The target was a pentapeptide repeat-containing protein from an unclassified Frigoribacterium.

Target sequence: MRVERPRWGSAELFDAELRSVHLVGGKIDFLNLRGARLTDVVIEGCTIGELDLGGVQALRVALVDCRIGTLDVTRASLSHTDLRTSDFSRIDGFEGLRGATIDELQLATFAPTMAAHLGLVVG

Starting binder sequence: NEFSDEYKNTFISMPLLDPDTGKDSGKKIVFEGGRLIFIDENGKETEITFDELKELGKKYKNDKRLQFYIKLLDELLQ

Folding the sequences together gives this model.
């Protein structure tokens, strides 16, 4: 399924199961996928205020050219999940990104979060 | 069916909340291959129409997932 230019306030899909879904060019205030099972899901060119992936089981998920305010990956299980090209202002539950693919710009952006996760104090 | 063939590989399963407890009822609505299927708590499958899904939405008005699901599918029929 390809959904073009969705304009959603709160998209409530918690505990849902999604397979073969592509969101393109959308503007979404809150996308609630908490506890969902995701397979072959692409979110492309979207602006999202909050993306809740807490407790998600994801296989082959891509966030492509997105601007995301807050990404929550608390207790997420991500497999073959690609975050490259997207911008994230805040990430909650950072350990849940284990196994995700990021690019070098994201590495630089995530450095303060990774330092805080390790208990480093930057002065 | 009411949805185009472009959805033949798409699967979206949505659990229904119990309207009395707000917890998982054990029932779900499945969009698969352009068809809507109601699955009861025992796993019994019944194909439904979009009009029937909208009627179910009137019964489950406080189920935010179901309300969003109906809105999503309505947009696809446009």
């Amino acid at each position: 399924m390809r959904v073009e230019r969705p304009r959603w306030g709160s998209a409530e899909l918690f505990d849902a199961e999604l397979r073969s879904v592509h969101l393109v060019g959308g503007k979404i205030d809150f996308l609630n996928l908490r506890g969902a099972r995701l397979t072959d899901v692409v979110i492309e060119g979207c602006t999202i205020g909050e993306l809740d992936l807490g407790g998600v089981q994801a296989l082959r998920v891509a966030l492509v050219d997105c601007r995301i305010g807050t990404l929550d990956v608390t207790r997420a299980s991500l497999s073959h999940t690609d975050l490259r090209t997207s911008d994230f202002s805040r990430i909650d539950g950072f350990e849940g990104l284990r196994g995700a693919t990021i690019d070098e710009l994201q590495l630089a952006t995530f450095a303060p979060t990774m330092a805080a996760h390790l208990g480093l104090v930057v002065g | 069916n009411e949805f185009s063939d472009e959805y033949k590989n798409t699967f979206i399963s949505m659990p229904l909340l119990d309207p009395d407890t707000g917890k998982d009822s054990g029932k779900k609505i499945v969009f698969e291959g352009g068809r809507l299927i109601f699955i009861d708590e025992n796993g019994k499958e019944t194909e439904i129409t979009f009009d029937e899904l909208k009627e179910l939405g009137k019964k489950y008005k406080n189920d935010k997932r179901l309300q969003f699901y109906i809105k999503l599918l309505d947009e696809l029929l446009q």

All structures and binding outcomes described here were predicted by computation, and none was measured in an assay.

## Round 1: Arg65 and Leu72

The starting design, which served as the first reference, received two replacements in its second helix: arginine 65 to phenylalanine and leucine 72 to glutamine. Arg65 had lain against target Glu12 and Phe14, hydrogen-bonded to the Phe14 backbone and formed a salt bridge with Asp15, while Leu72 had rested on target Trp8. The predicted interaction suffered greatly, and the reference was kept. The variant could not be placed reliably on the target, so its contacts and the share of each replacement remained unknown.

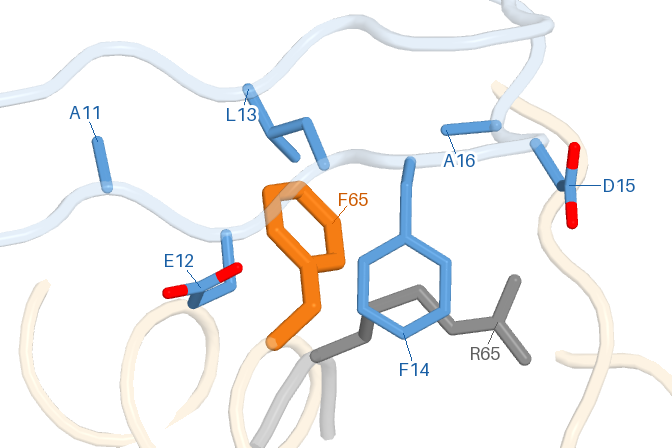
Arginine 65 to phenylalanine, overlaid on the earlier design's pose near target residues Ala11 to Ala16, with the old side chain gray, the new one orange and the target blue. The close-ups each come from a single predicted structure, whose polar contacts are dashed; some don't hold up in repeat predictions, and the text doesn't count them.

## Round 2: Phe11 and Leu72

Phenylalanine 11 to leucine, in the binder's first strand, was combined with leucine 72 to lysine. Phe11 had lain against target Glu17 and Arg19, with a backbone hydrogen bond to the latter, and Leu72 against Trp8. The variant was expected to bind far more weakly than the reference and was discarded. Both new residues kept these contacts, but binder Met14, Glu75 and Leu76 lost target Leu13, Trp8 and Met1, respectively. A charge at position 72 may have unsettled the helix, although its effect was not isolated.

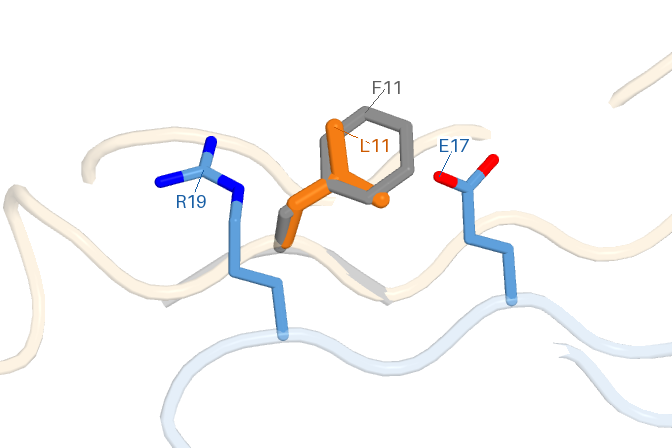
Phenylalanine 11 to leucine, beside target Glu17 and Arg19.

## Round 3: Pro15 and Lys71

The replacements were proline 15 to asparagine, in the first strand, and lysine 71 to isoleucine, in the second helix. Pro15 had touched target Asp15, and Lys71 had only grazed Trp8. Put simply, the binder was predicted to hold about as tightly as before, and the reference stood. Neither new residue made a lasting contact, and both the Met14 contact with target Leu13 and the Arg65 salt bridge disappeared, suggesting that these were dispensable.

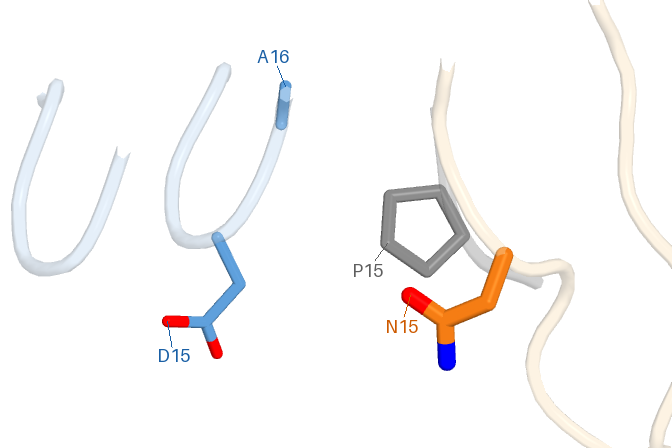
Proline 15 to asparagine, near target Asp15 and Ala16.

## Round 4: Pro15 and Glu75

Proline 15 to lysine was paired with glutamate 75 to histidine. Pro15 had met target Asp15, and Glu75, in the second helix, had hydrogen-bonded to Trp8. The computed verdict was that the pair destabilized binding, and it was dropped. Lys15 found no stable partner, and His75 bonded instead to the backbone of target Glu4. Binder Leu72 gained target Val3, but Met14 lost Leu13 and Ala16, and the Arg65 salt bridge broke. Since Pro15 had proved replaceable, losing the Trp8 bond was a plausible, though unproven, cause.

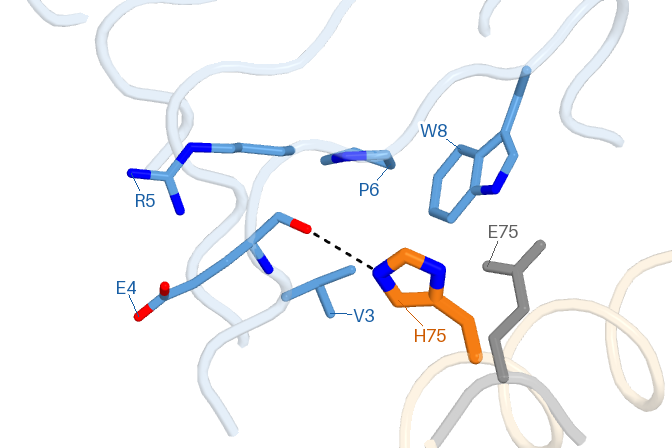
Glutamate 75 to histidine, near target Glu4 and Trp8.

## Round 5: Phe11 and Phe68

Phenylalanine 11 to leucine was made alongside phenylalanine 68 to tyrosine. Phe11 had contacted target Glu17 and Arg19, while Phe68, in the second helix, had nestled among Trp8, Ala11, Glu12 and Leu13. Predicted affinity worsened sharply, leaving the reference in place. Leu11 retained its contacts, but Tyr68 reached only Trp8 and Ala11, and binder Ile12 lost target Leu18. The added hydroxyl may have suited this largely nonpolar patch poorly, though Leu11 had now featured in two large declines.

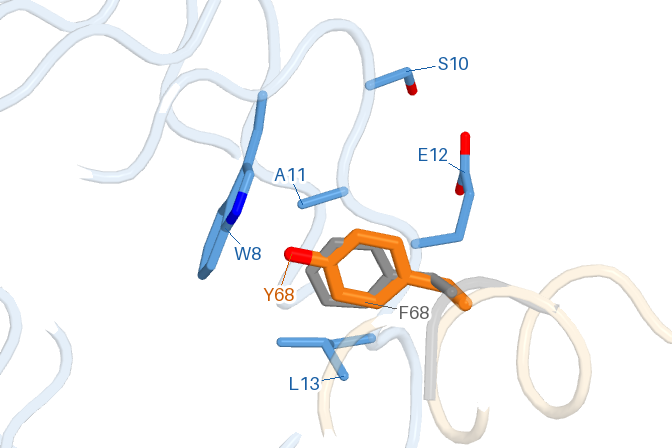
Phenylalanine 68 to tyrosine, with target Trp8, Ala11, Glu12 and Leu13.

## Round 6: Phe11

Phenylalanine 11 to lysine altered the strand residue lying across target Glu17 and Arg19. The variant's modelled affinity was higher, and it became the reference. Lys11 preserved the packing and backbone bond and added a salt bridge to Glu17. This charge pairing probably outweighed both the nearby positive charge of Arg19 and the loss of binder Met14's contact with target Leu13.

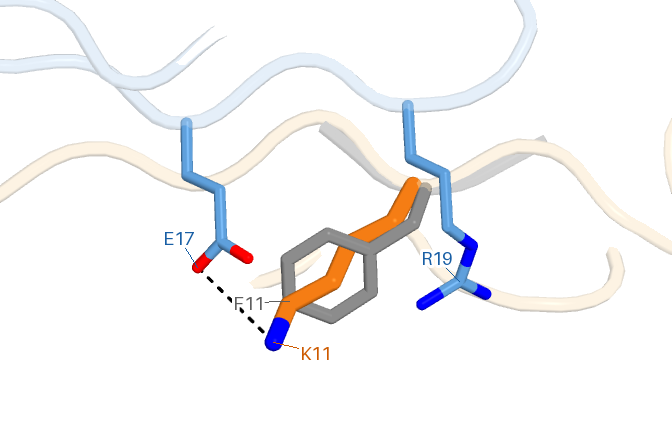
Phenylalanine 11 to lysine, beside target Glu17 and Arg19.

## Round 7: Tyr7 and Lys11

Tyrosine 7 to phenylalanine was combined with lysine 11 to histidine. Tyr7, in a loop, had rested on target Met1, and Lys11 had paired with Glu17. The computed interaction suffered, and neither replacement was retained. Phe7 still touched Met1, and His11 kept the packing and backbone bond. Histidine, shorter and mostly uncharged, formed no salt bridge, which was the likeliest cost.

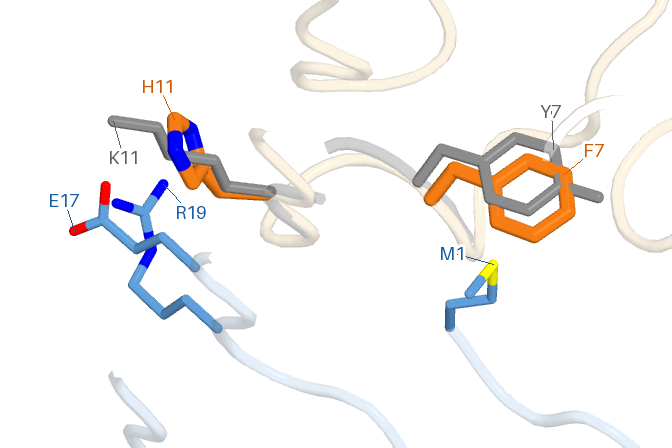
Lysine 11 to histidine and tyrosine 7 to phenylalanine, with target Met1, Glu17 and Arg19.

## Round 8: Phe50

Phenylalanine 50 to leucine changed a residue in the first helix that had no lasting target contact. Binding was expected to be on par with the reference, which was kept. Leu50 also stayed clear of the target, and one hydrophobic residue apparently substituted adequately for another.

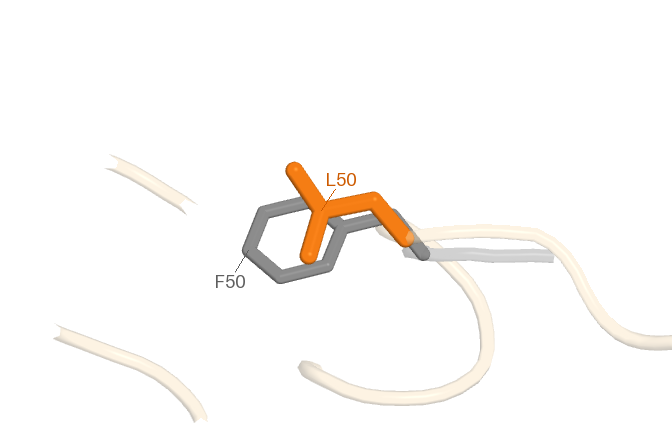
Phenylalanine 50 to leucine, with no target residue near enough to be drawn.

## Round 9: Glu32

Glutamate 32 to alanine affected the second strand, where Glu32 had formed a salt bridge with target Arg19. In short, the binder was predicted to hold less tightly, and the replacement was rejected. Ala32 made no stable contact, and Lys11 no longer lay close to Arg19. The decline suggested that an acidic partner for this arginine was valuable.

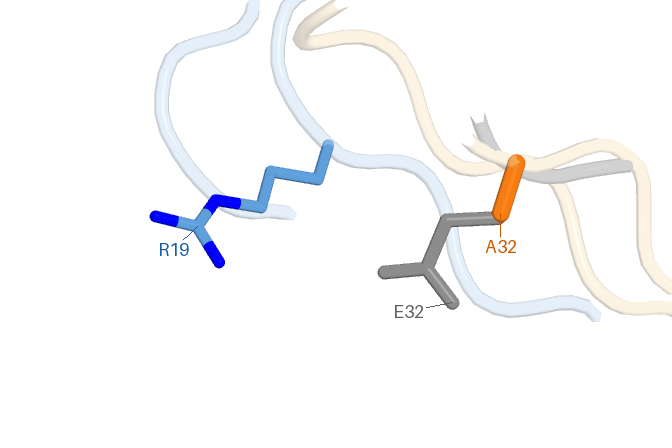
Glutamate 32 to alanine, near target Arg19.

## Round 10: Thr10

Threonine 10 to isoleucine was made in the loop before the first strand. Thr10 had touched target Met1 and hydrogen-bonded to the backbones of Met1 and Ser20. The replacement was predicted to be strongly destabilizing for binding and was not adopted. Ile10 still touched Met1 but made neither bond, and binder Asn9 lost its backbone bond to Ser20. The threonine hydroxyl thus appeared to fasten this loop to the target.

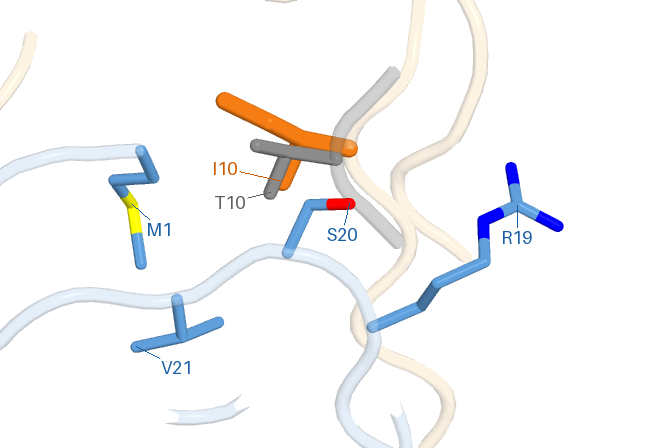
Threonine 10 to isoleucine, with target Met1, Arg19, Ser20 and Val21.

## Round 11: Lys11

Lysine 11 to tryptophan replaced the binder's charged partner for target Glu17. Computed affinity fell steeply, so Lys11 stayed. Trp11 retained the packing and backbone bond, but the Glu17 salt bridge vanished, as did the links from binder Asn9 and Glu32 to target Arg19. The bulky ring probably disturbed this polar cluster, and new contacts from binder Met14 to Leu13 and Phe31 to Met1 did not compensate.

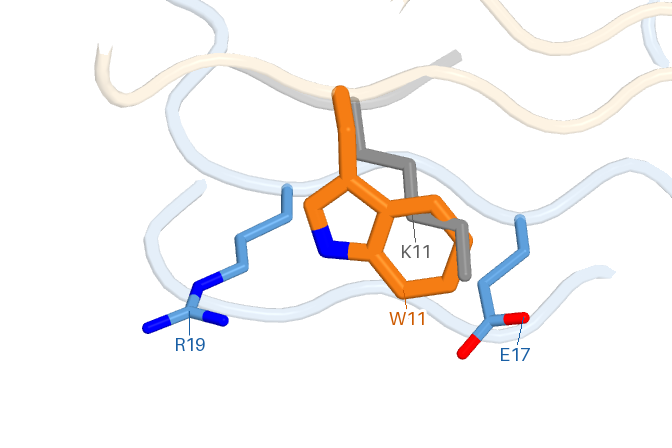
Lysine 11 to tryptophan, beside target Glu17 and Arg19.

## Round 12: Phe68

Phenylalanine 68 to valine altered the helix residue seated among target Trp8, Ala11, Glu12 and Leu13. The variant's predicted affinity was far lower than that of the reference, which was retained. Val68 touched Ala11, Glu12 and Leu13 but fell short of Trp8. Spanning the whole patch seemed to matter, and valine's poor helix propensity may have added to the cost.

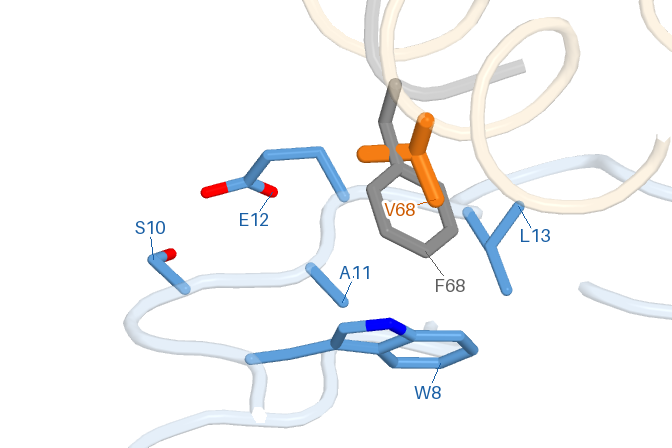
Phenylalanine 68 to valine, with target Trp8, Ala11, Glu12 and Leu13.

## Round 13: Glu6 and Arg65

Glutamate 6 to proline accompanied arginine 65 to histidine. Glu6, in a loop, had brushed target Met1 and Arg2. Arg65 had contacted Glu12, Leu13 and Phe14, bonding to the Phe14 backbone and pairing with Asp15. The modelled interaction was essentially unaffected, and the reference stood. Pro6 grazed only Met1, while His65 kept Leu13, Phe14 and the backbone bond. As in round 3, the Asp15 salt bridge appeared expendable.

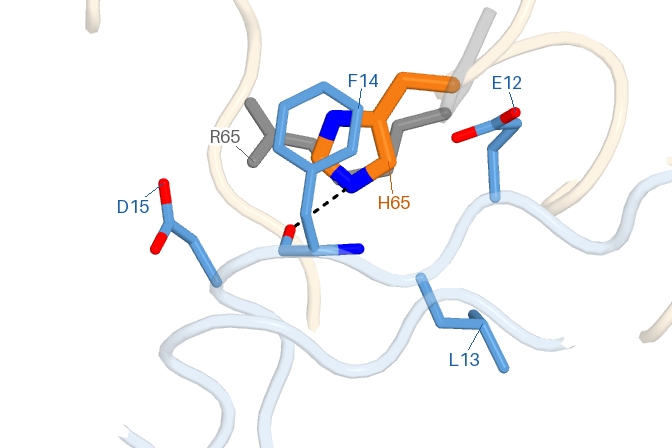
Arginine 65 to histidine, near target Glu12, Leu13, Phe14 and Asp15.

## Round 14: Tyr7

Tyrosine 7 to phenylalanine was tested alone, at the loop position resting on target Met1. The variant was expected to bind about as well as the reference and did not replace it. Phe7 kept the contact, suggesting that the ring sufficed without its hydroxyl and that His11 had caused the decline in round 7.

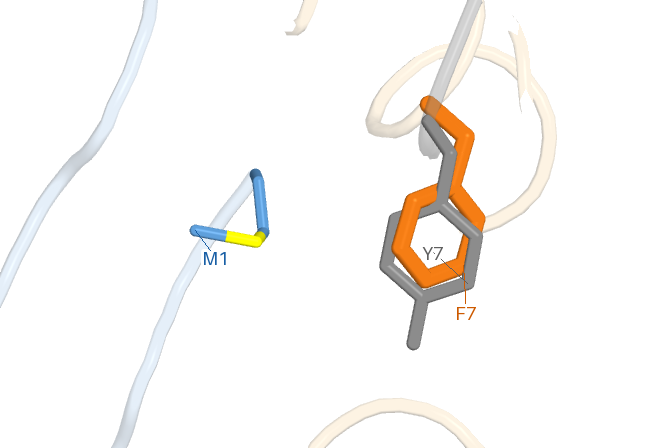
Tyrosine 7 to phenylalanine, beside target Met1.

## Round 15: Glu6

Glutamate 6 to aspartate shortened a side chain that had only skimmed target Met1 and Arg2. The binder was predicted to hold much as before, and Glu6 was kept. Asp6 made glancing contact with Met1 alone, consistent with a peripheral position.

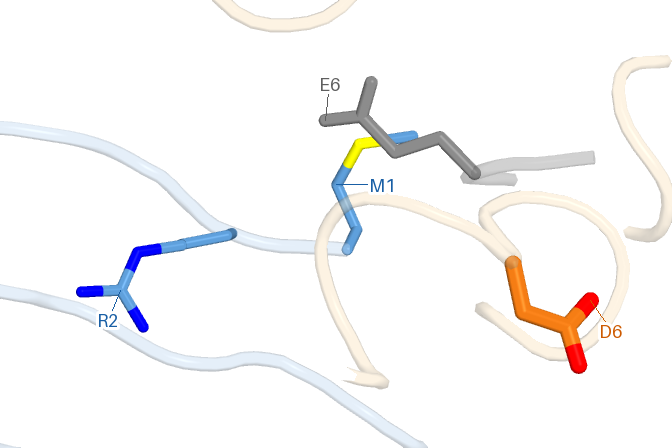
Glutamate 6 to aspartate, near target Met1 and Arg2.

## Round 16: Lys11 and Arg65

Lysine 11 to phenylalanine was combined with arginine 65 to asparagine. Lys11 had paired with target Glu17, and Arg65 had engaged Glu12 through Asp15. The pair was computed to destabilize binding and was set aside. Asn65 touched Leu13 and Phe14 and bonded to both backbones, but lost Glu12 and Asp15. Binder Phe11 formed no salt bridge, and Asn9 lost its backbone bonds to target Arg19 and Ser20. Reversing round 6 could have explained the decline, leaving the effect of Asn65 uncertain.

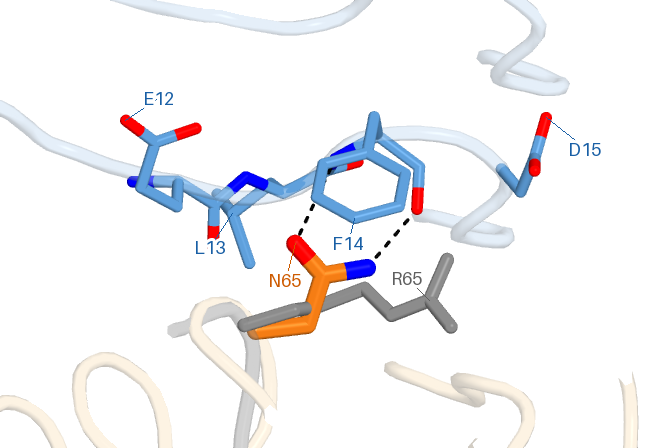
Arginine 65 to asparagine, near target Glu12, Leu13, Phe14 and Asp15.

## Round 17: Met14 and Phe68

Methionine 14 to phenylalanine was paired with phenylalanine 68 to alanine. Met14, in the first strand, had touched target Ala16, and Phe68 had covered the patch from Trp8 to Leu13. Predicted affinity worsened greatly, and the variant was discarded. The new Phe14 kept Ala16, but Ala68 merely grazed Glu12. Binder Phe31 and Leu72 gained target Met1 and Val3, respectively, while Pro15 lost Asp15. Given round 12, the vacated patch was the probable cause.

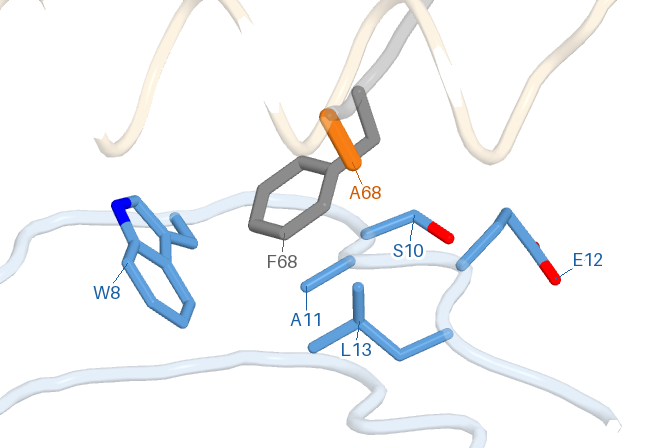
Phenylalanine 68 to alanine, with target Trp8, Ala11, Glu12 and Leu13.

## Round 18: Met14 and Leu77

Methionine 14 to phenylalanine was combined with leucine 77 to alanine. Met14 had touched target Ala16, whereas Leu77, in the second helix, had no persistent target contact. Modelled affinity was higher, and both replacements entered the new reference. Binder Phe14 rested on Ala16, and Ala77 stayed off the target. Phe31 and Leu72 again reached target Met1 and Val3, while Pro15 and Arg65 lost Asp15. The recurring contacts hinted that the ring had reseated the binder, but neither replacement was tested alone.

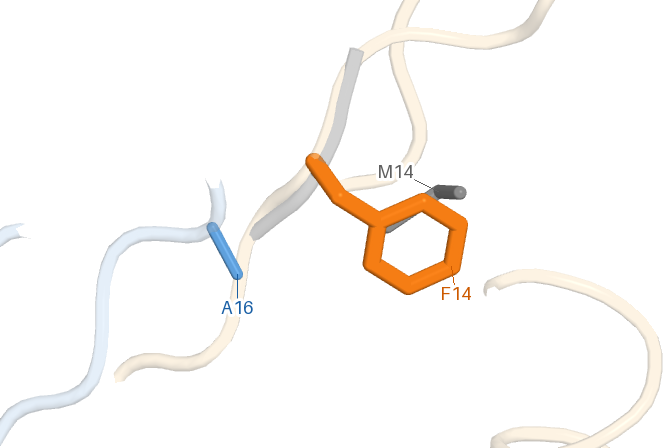
Methionine 14 to phenylalanine, beside target Ala16.

## Round 19: Thr10 and Glu32

Threonine 10 to aspartate accompanied glutamate 32 to phenylalanine. Thr10 had bonded to the backbones of target Met1 and Ser20, and Glu32 had paired with Arg19. The predicted interaction suffered, and the reference was kept. Asp10 held Met1 but not Ser20, and Phe32 only brushed Arg19. Binder Tyr7 lost Met1, and Asn9 lost Ser20. In light of rounds 9 and 10, either replacement could have contributed.

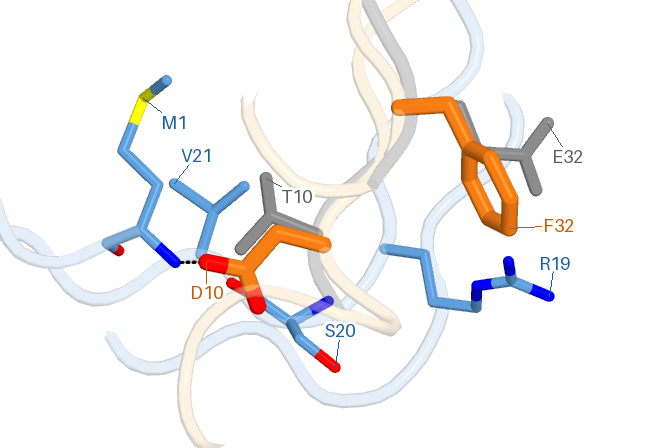
Threonine 10 to aspartate and glutamate 32 to phenylalanine, with target Met1, Arg19, Ser20 and Val21.

## What the predictions favored

The best design carried phenylalanine 11 to lysine, methionine 14 to phenylalanine and leucine 77 to alanine. It had a confidently modelled interface and was predicted to bind far better than the starting design.

Final binder sequence: NEFSDEYKNTKISFPLLDPDTGKDSGKKIVFEGGRLIFIDENGKETEITFDELKELGKKYKNDKRLQFYIKLLDELAQ

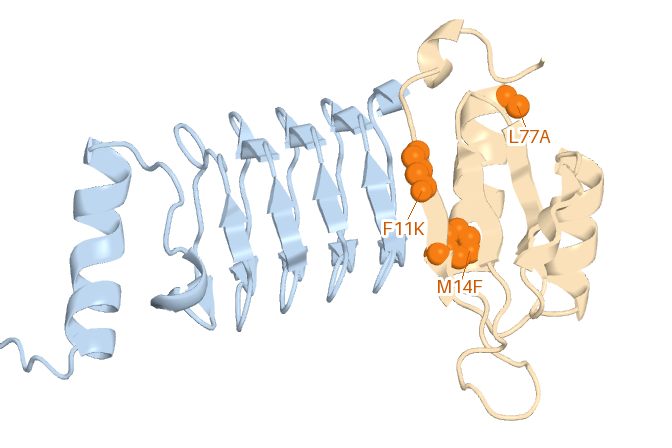
The final complex, with the target pale blue, the binder pale orange and the side chains that differ from the start shown as orange spheres.

The predictions favored a binder strand paired with the target's, through backbone bonds from Lys11 to Arg19 and Ser13 to Glu17. They favored complementary charges there, with lysine at binder position 11 for Glu17 and glutamate at 32 for Arg19, and a threonine at 10 bridging the Met1 and Ser20 backbones. Nonpolar packing came from binder Ile12 on target Met1, Leu18 and Val21, and from phenylalanine at 14, favored together with alanine at 77.

On the helix, the preferred residue was phenylalanine at 68, spanning target Trp8 to Leu13. Leu72 and Glu75 also met Trp8 and seemed worth keeping, although they were changed only in pairs. Binder positions 6, 7, 15, 50, 65 and 71 tolerated at least one replacement. The predictions argued against shrinking residue 68, removing the hydroxyl at 10, placing a bulky ring at 11 and giving up the salt bridges to target Glu17 and Arg19.